# Designing a minibinder for SsrA-binding protein

The target is SsrA-binding protein from Candidatus Saccharibacteria.

Target sequence: MVKKRPEPPSIVNRRAFYDYHVQTQNELTAGMVLSGAEVRAIRDGRANLKGAFVSVKNDELWLNNASLSLRASGPGNDITVDSRPRKLLASKKQISDLIKAKQSGLTIVPIKILAGGRYIKAVIAPAKGKKTYDKRQVLKKRAEMRDIRQADKLRRKATT

Starting binder: SKEEEQILYDILLAIAKQLDPEDQQIASQELQLAAMKLGNDTLFNIIEEAFEQADEEEAEANQ

Predicted starting complex, target first:
Amino acid sequence: MVKKRPEPPSIVNRRAFYDYHVQTQNELTAGMVLSGAEVRAIRDGRANLKGAFVSVKNDELWLNNASLSLRASGPGNDITVDSRPRKLLASKKQISDLIKAKQSGLTIVPIKILAGGRYIKAVIAPAKGKKTYDKRQVLKKRAEMRDIRQADKLRRKATT
Amino acid sequence: SKEEEQILYDILLAIAKQLDPEDQQIASQELQLAAMKLGNDTLFNIIEEAFEQADEEEAEANQ
Repeated sequence: MVKKRPEPPSIVNRRAFYDYHVQTQNELTAGMVLSGAEVRAIRDGRANLKGAFVSVKNDELWLNNASLSLRASGPGNDITVDSRPRKLLASKKQISDLIKAKQSGLTIVPIKILAGGRYIKAVIAPAKGKKTYDKRQVLKKRAEMRDIRQADKLRRKATT
Repeated sequence: SKEEEQILYDILLAIAKQLDPEDQQIASQELQLAAMKLGNDTLFNIIEEAFEQADEEEAEANQ
């Protein structure tokens, strides 16, 4: 009897399905170029994918705005947040397919990072932003962003 | 050719199985980056498959 494989640990982009119509049928699971500190941060769950997106530069895929909390050296400063672009590992065919999606007006968003295997992978997909015709919805989004920034600020001060 | 592809896969699998897990991750990453620079999807896929197979065999051996 094959041992039932546990669901791998993952870091979920909680905003992806709220902000976008995600094409889950066109998901790509790609590797990531990471330093040792970045791997440790991801495996510890110290990553935030809110607002992250995938861009194309020189026919390469880059994960942008993914915040990793890296341990810094020195007294009193244990964690540094790093949101640098990170290169994804994907075949030319996979990259070409995503370039075609971007050319058709779609964006590419990370759904989650699979942190449980030897090779950390990002699950990304083409997506279309949801329309915000109502002024109340636009104002609600702005208020939510302010509240989120304030909560992050208070949380960070509490952990210093 | 298919023969060359099979030989390359077998070589990469054998090499991957000799590496510590940290070195497997580094080697896989560097080889895949090289395949991407070459634009060679066959090479990219062979590298990925060989290193994932080595990982699967290690996991099964440790059960």

Every structure and binding outcome described here is a computational prediction, not a measurement.

## Around the target's Arg118, Val33 and Leu89

What do Ala27Val in the binder's helix 2 and Glu58Val in helix 3 do? The variant is predicted to bind better and becomes the current lead. Position 27 makes no steady contact either way, while Val58 trades a salt bridge to the target's Arg118 for packing against it. The binder's Gln25 also gains a hydrogen bond to the target's Met32 backbone, so the benefit may be partly indirect.

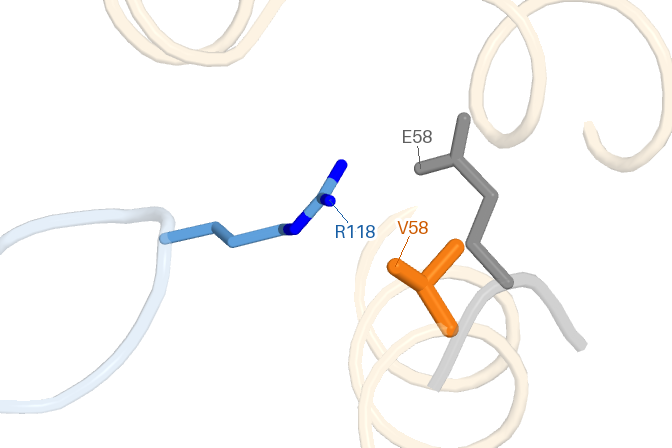
Glu58Val beside the target's Arg118, with the old side chain gray, the new one orange and target residues blue. The close-ups each come from a single predicted structure, whose polar contacts are dashed; only those that persist from model to model count as bonds in the text.

How does helix 2 take Gln29Tyr with Leu33Ile? Predicted binding is far worse, and no reliable complex emerges. In the lead, both positions rest on the target's Val33, and Gln29 hydrogen-bonds to the target's Leu34 backbone. A bulky ring might disrupt that fit, though either replacement could be responsible.

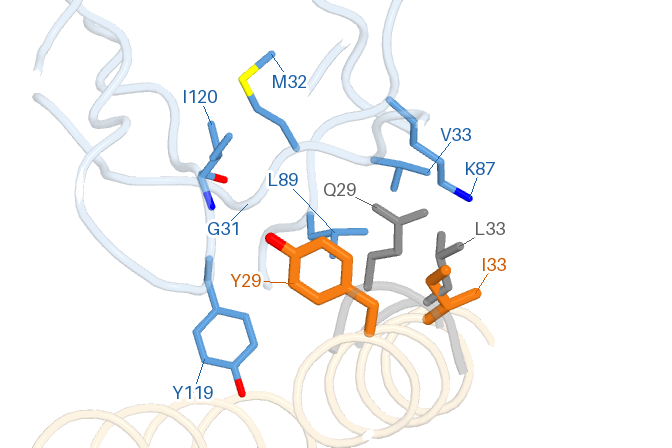
Gln29Tyr and Leu33Ile near the target's Val33, Lys87 and Leu89.

What follows from Gln24Lys, Phe44Ile and Phe51Leu? This variant is predicted to bind far worse, and its placement is uncertain. The two phenylalanines cover the target's Leu89 to Ser91 and Tyr119, which smaller side chains may do poorly. Lysine also brings positive charge where Gln24 hydrogen-bonds to the target's Arg118.

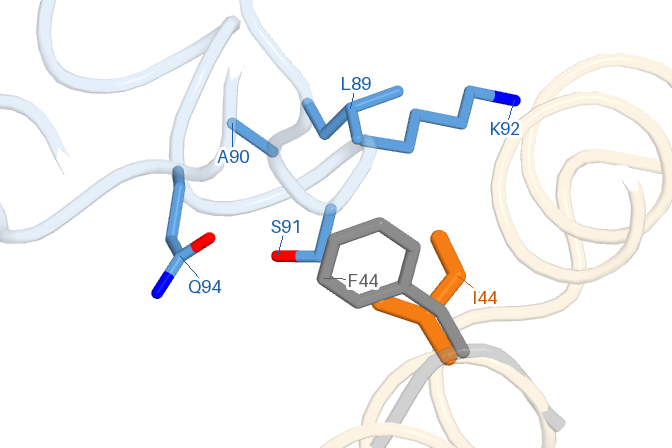
Phe44Ile superposed on the lead's pose, by the target's Leu89, Ala90 and Ser91.

## Along the target's Lys87, Tyr119 and Lys121

How do Gln24Met, Leu33Glu and Glu52Asp fare? Together they are predicted to bind better, and all three enter the current lead. Glu33 keeps leucine's packing on the target's Val33 and Leu89 and adds a salt bridge to Lys87. The shorter Asp52 holds its bridge to the target's Lys121 while gaining a hydrogen bond to Tyr119. These additions plausibly outweigh the hydrogen bond to Arg118 that Met24 gives up.

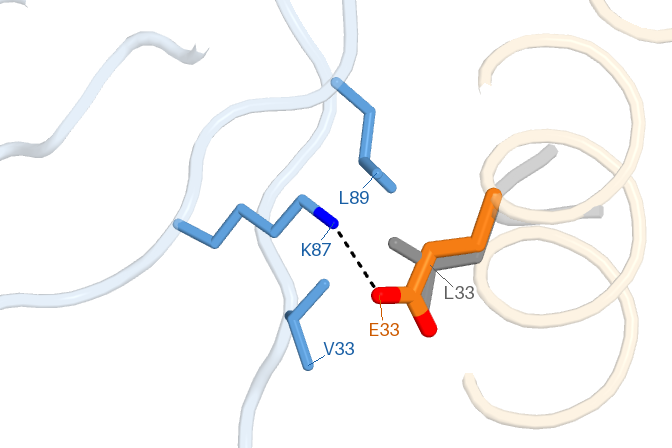
Leu33Glu among the target's Val33, Lys87 and Leu89.

What about Met24Gln, Gln32Met and Glu48Lys? The variant is predicted to bind better and takes over as the current lead. The binder's Met32 spans the target's Leu89 and Tyr119, where glutamine reached only Leu89, suggesting that a flexible nonpolar chain suits this patch. The restored Gln24 touches only the target's Arg118. Lys48 gives up the salt bridge to the target's Lys121 and makes little contact, so that bridge appears dispensable.

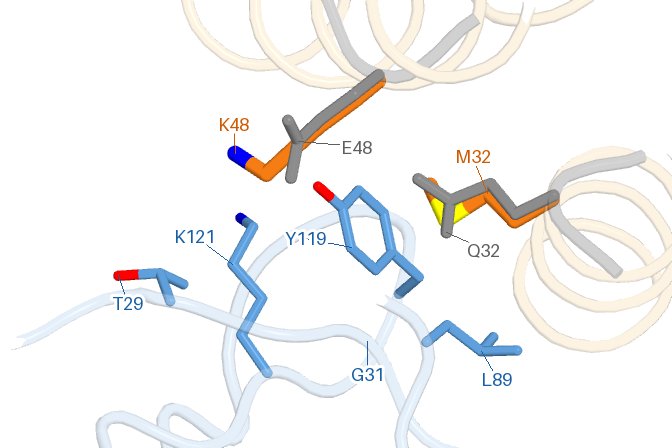
Gln32Met and Glu48Lys near the target's Thr29, Leu89, Tyr119 and Lys121.

## The target's backbone and the faces of helices 2 and 3

What happens with Gln25Tyr, Asn45Gln and Phe51Met? The prediction is for far worse binding. Tyr25 loses glutamine's hydrogen bonds to the backbone of the target's Met32 and Ile120, along with packing on Tyr119 and Ile120. Positions 45 and 51 keep their contacts, making the loss of the glutamine's amide the likeliest cause.

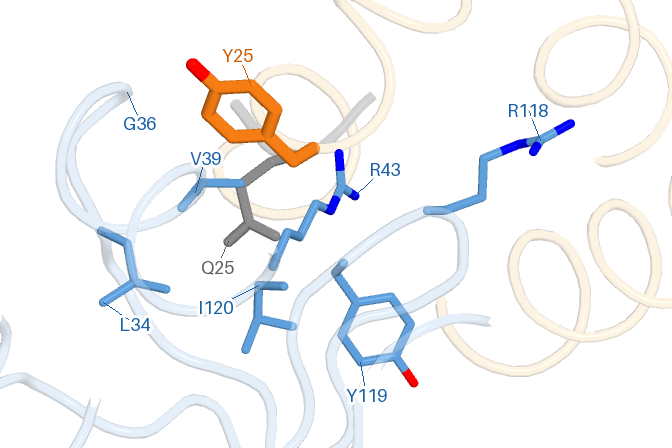
Gln25Tyr near the target's Gly36, Val39, Tyr119 and Ile120.

Where does pairing Gln29Tyr with Asp41Trp lead? It is predicted to bind far worse, with no dependable arrangement of the two chains. In the lead, Asp41 in helix 3 hydrogen-bonds to the backbone of the target's Lys92 and Lys93. Tryptophan cannot mimic that small carboxylate, although Tyr29 may also be to blame.

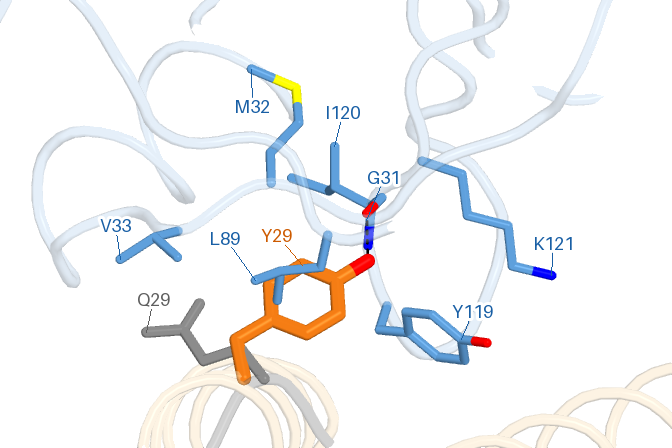
Gln29Tyr beside the target's Met32, Val33 and Leu89.

How does the binder respond to Glu30Ile, Met32Lys and Asp52Glu? Modelled binding is far worse, and the pose is unresolved. Glu30 has no steady target contact, and earlier leads tolerated Glu52. Suspicion therefore falls on Lys32, which would put a charge against the target's Leu89 and Tyr119.

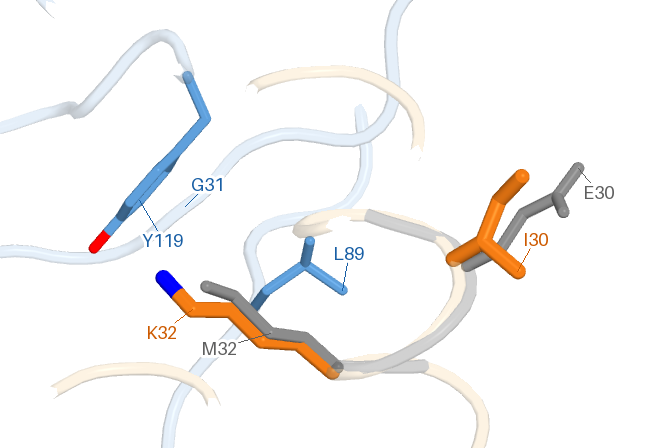
Met32Lys and Glu30Ile superposed on the lead's pose, near the target's Leu89 and Tyr119.

What comes of Gln24Ile, Met36Ser and Asp52Ser? This combination is predicted to bind far worse. Ser36 is too short to retain methionine's packing on the target's Leu89, and Ser52 keeps the hydrogen bond to Tyr119 but loses the bridge to Lys121. Ile24 adds contact with the target's Tyr119, apparently too little to compensate.

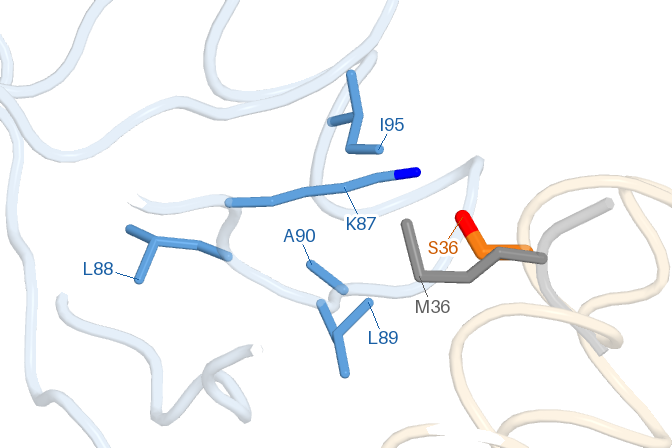
Met36Ser near the target's Leu89 and Ala90.

What is the effect of Gln29Trp with Lys48Arg? Far worse binding is predicted. Trp29 reaches the target's Met32, Leu34, Val39 and Leu89, but leaves Val33 and exchanges the Leu34 backbone hydrogen bond for one to Met32. The binder's Gln25 loses its own bond to that residue, suggesting that the ring crowds its neighbor. Arg48, like lysine, only grazes the target.

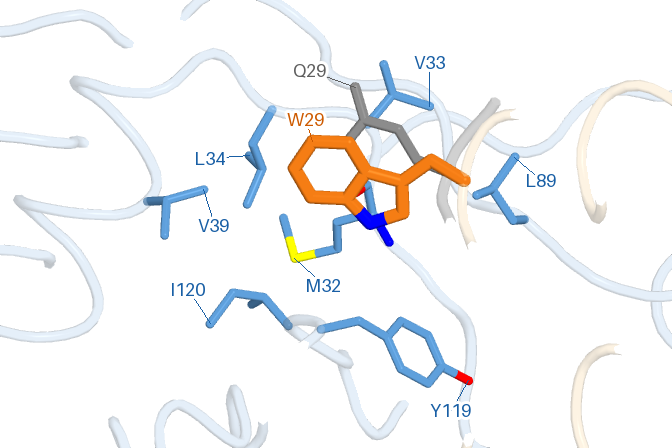
Gln29Trp among the target's Met32, Leu34, Val39 and Leu89.

How do Ala16Gly in helix 1, Gln24Leu and Met32Tyr compare? The variant is predicted to bind about as well as the current lead, which stays. Gly16 retains the backbone hydrogen bond to the target's Arg118, and Leu24 adds packing on Tyr119. Tyr32 covers the same target residues as methionine and hydrogen-bonds to Tyr119. Losses elsewhere, including contacts from the binder's Gln25 and Phe51 to Arg118, may cancel these gains.

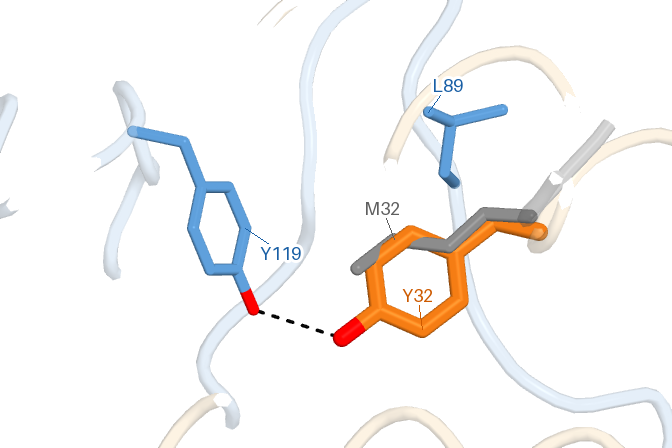
Met32Tyr beside the target's Leu89 and Tyr119.

What do Gln25Arg, Glu33Asn and Phe44Val bring? They are predicted to bind far worse and give no trustworthy pose. The lead's Gln25 hydrogen bonds, its Glu33 bridge to the target's Lys87 and its Phe44 packing are all at stake, so the effects cannot be separated.

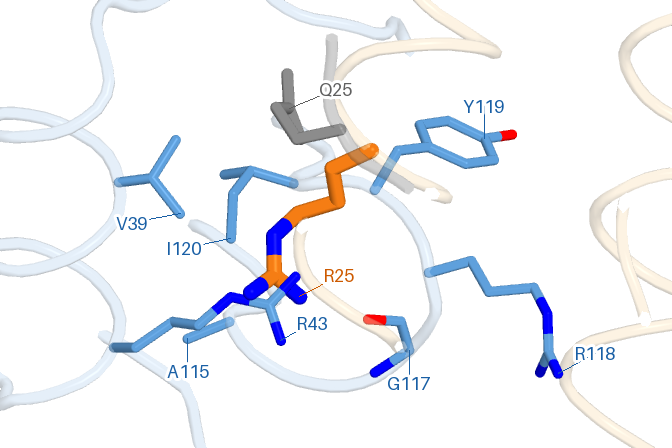
Gln25Arg superposed on the lead's pose, near the target's Val39, Arg118, Tyr119 and Ile120.

## Helix 3 and the target's Gly117 to Lys121

How does a variant with Glu33Leu, Asp41Thr and Asp55Glu do? It is predicted to bind worse. Leu33 still packs but cannot pair with the target's Lys87, and Thr41 drops the backbone hydrogen bonds to Lys92 and Lys93. The longer Glu55 keeps the bridge to the target's Lys121 but loses the one to Arg118, suggesting that length matters as well as charge.

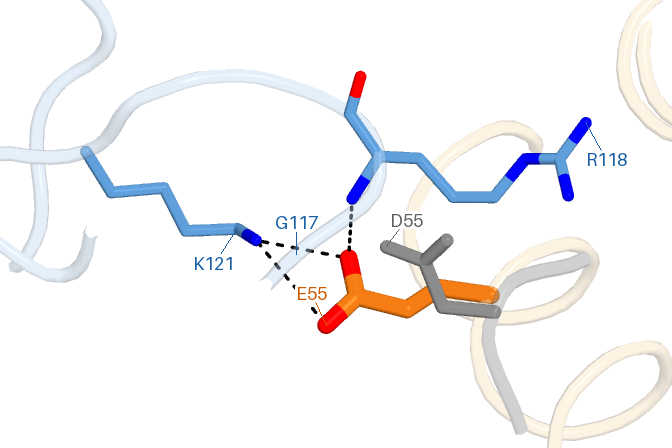
Asp55Glu beside the target's Gly117, Arg118 and Lys121.

And Phe44Asp with Asp55Ser? Predicted binding is far worse, without a convincing complex. Aspartate would put a charge where the binder's ring lies on the target's Leu89 and Ala90, while serine cannot form Asp55's two salt bridges. Either could explain the result.

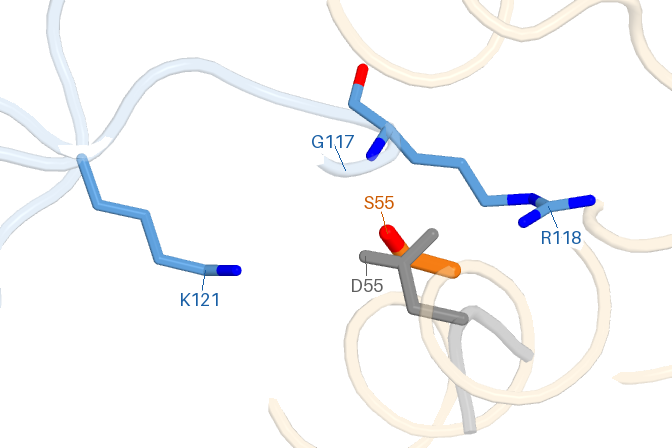
Asp55Ser superposed on the lead's pose, near the target's Gly117, Arg118 and Lys121.

What changes with Met32Gln, Asn45Gln and Asp52Ala? The variant is predicted to bind far worse. Gln32 no longer reaches the target's Tyr119, and Ala52 hardly meets it, losing both the hydrogen bond and the bridge to Lys121. Position 45 has little contact either way, so releasing Tyr119 at two points probably matters more.

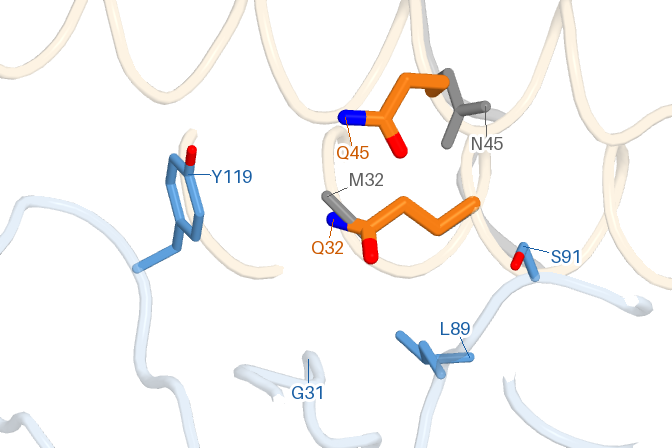
Met32Gln and Asn45Gln near the target's Leu89, Ser91 and Tyr119.

How do Lys17Ser, Gly39Asp and Asp52Met turn out? Binding is computed to be far worse, and the binder's position is uncertain. The lead's Lys17 only brushes the target, but its loop residue Gly39 makes a backbone hydrogen bond to the target's Lys92, perhaps relying on glycine's flexibility. Methionine also lacks the charge that pairs Asp52 with the target's Lys121.

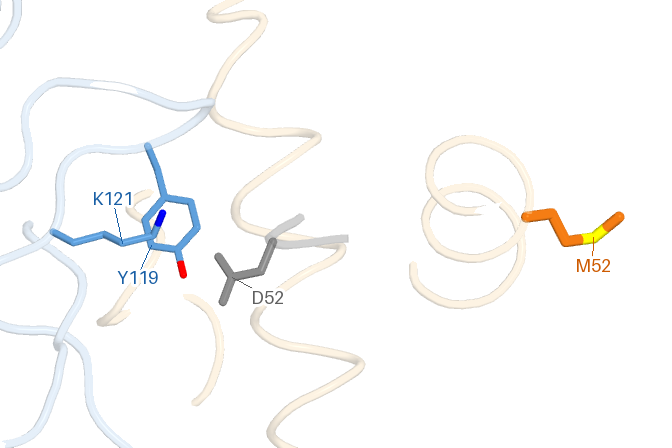
Asp52Met superposed on the lead's pose, by the target's Tyr119 and Lys121.

What results from Gln24Lys, Asn45Arg and Phe51Leu? This variant is predicted to bind worse. Lys24 sits close to the target's Arg118, where like charges probably repel, and Arg45 finds no steady partner. Leu51 still packs on the target's Arg118 and Tyr119 and adds a backbone hydrogen bond, so it is a less obvious cause.

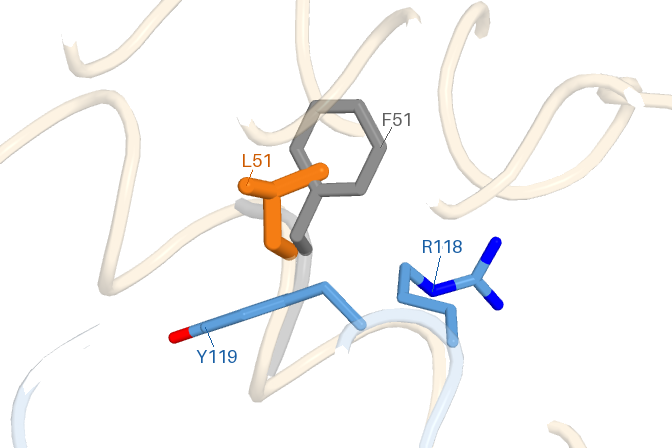
Phe51Leu beside the target's Arg118 and Tyr119.

How does the interface take Gln24Met, Lys48Leu and Asp55Leu? The model predicts far worse binding. Met24 still touches the target's Arg118, and Leu48 gains packing on Tyr119. Leu55, however, forfeits the salt bridges to the target's Arg118 and Lys121 and the hydrogen bond to Arg118's backbone, which is probably the main cost.

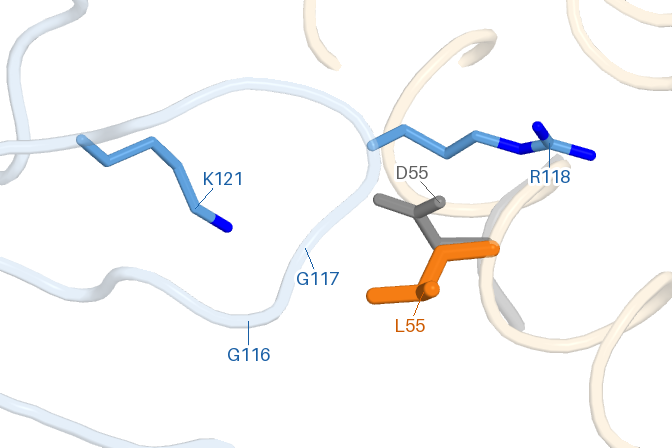
Asp55Leu near the target's Gly117, Arg118 and Lys121.

## What the target wants from a binder

The best design overall carries Ala27Val, Gln32Met, Leu33Glu, Glu48Lys, Glu52Asp and Glu58Val. It is predicted to bind far better than the start, with a confidently modelled interface.

Final binder: SKEEEQILYDILLAIAKQLDPEDQQIVSQELMEAAMKLGNDTLFNIIKEAFDQADEEVAEANQ

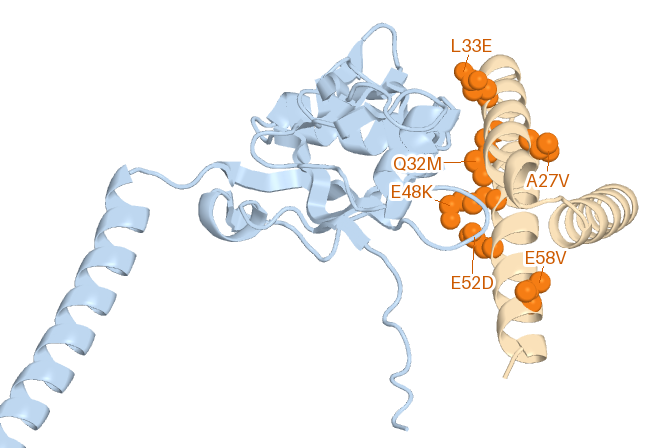
The final complex, with the target pale blue, the binder pale orange and side chains that differ from the start as orange spheres.

The predictions favor acidic binder residues facing the target's positive charges: Glu33 at Lys87, Asp52 at Lys121, and Asp55 at both Arg118 and Lys121. They also favor backbone recognition, with the binder's Gln25 bonding to the target's Met32 and Ile120, Gln29 to Leu34, Gly39 to Lys92, and Asp41 to Lys92 and Lys93. The target's Leu89 and Tyr119 appear to want nonpolar cover from the binder's Met32, Met36, Phe44 and Phe51, with tyrosine a possible alternative at 32.

In the binder, the predictions argue against large rings at 25, 29 and 41, positive charge at 24 and 32, smaller side chains at 36 and 44, and neutral ones at 52 and 55. Because every variant combines replacements, these preferences remain inferences.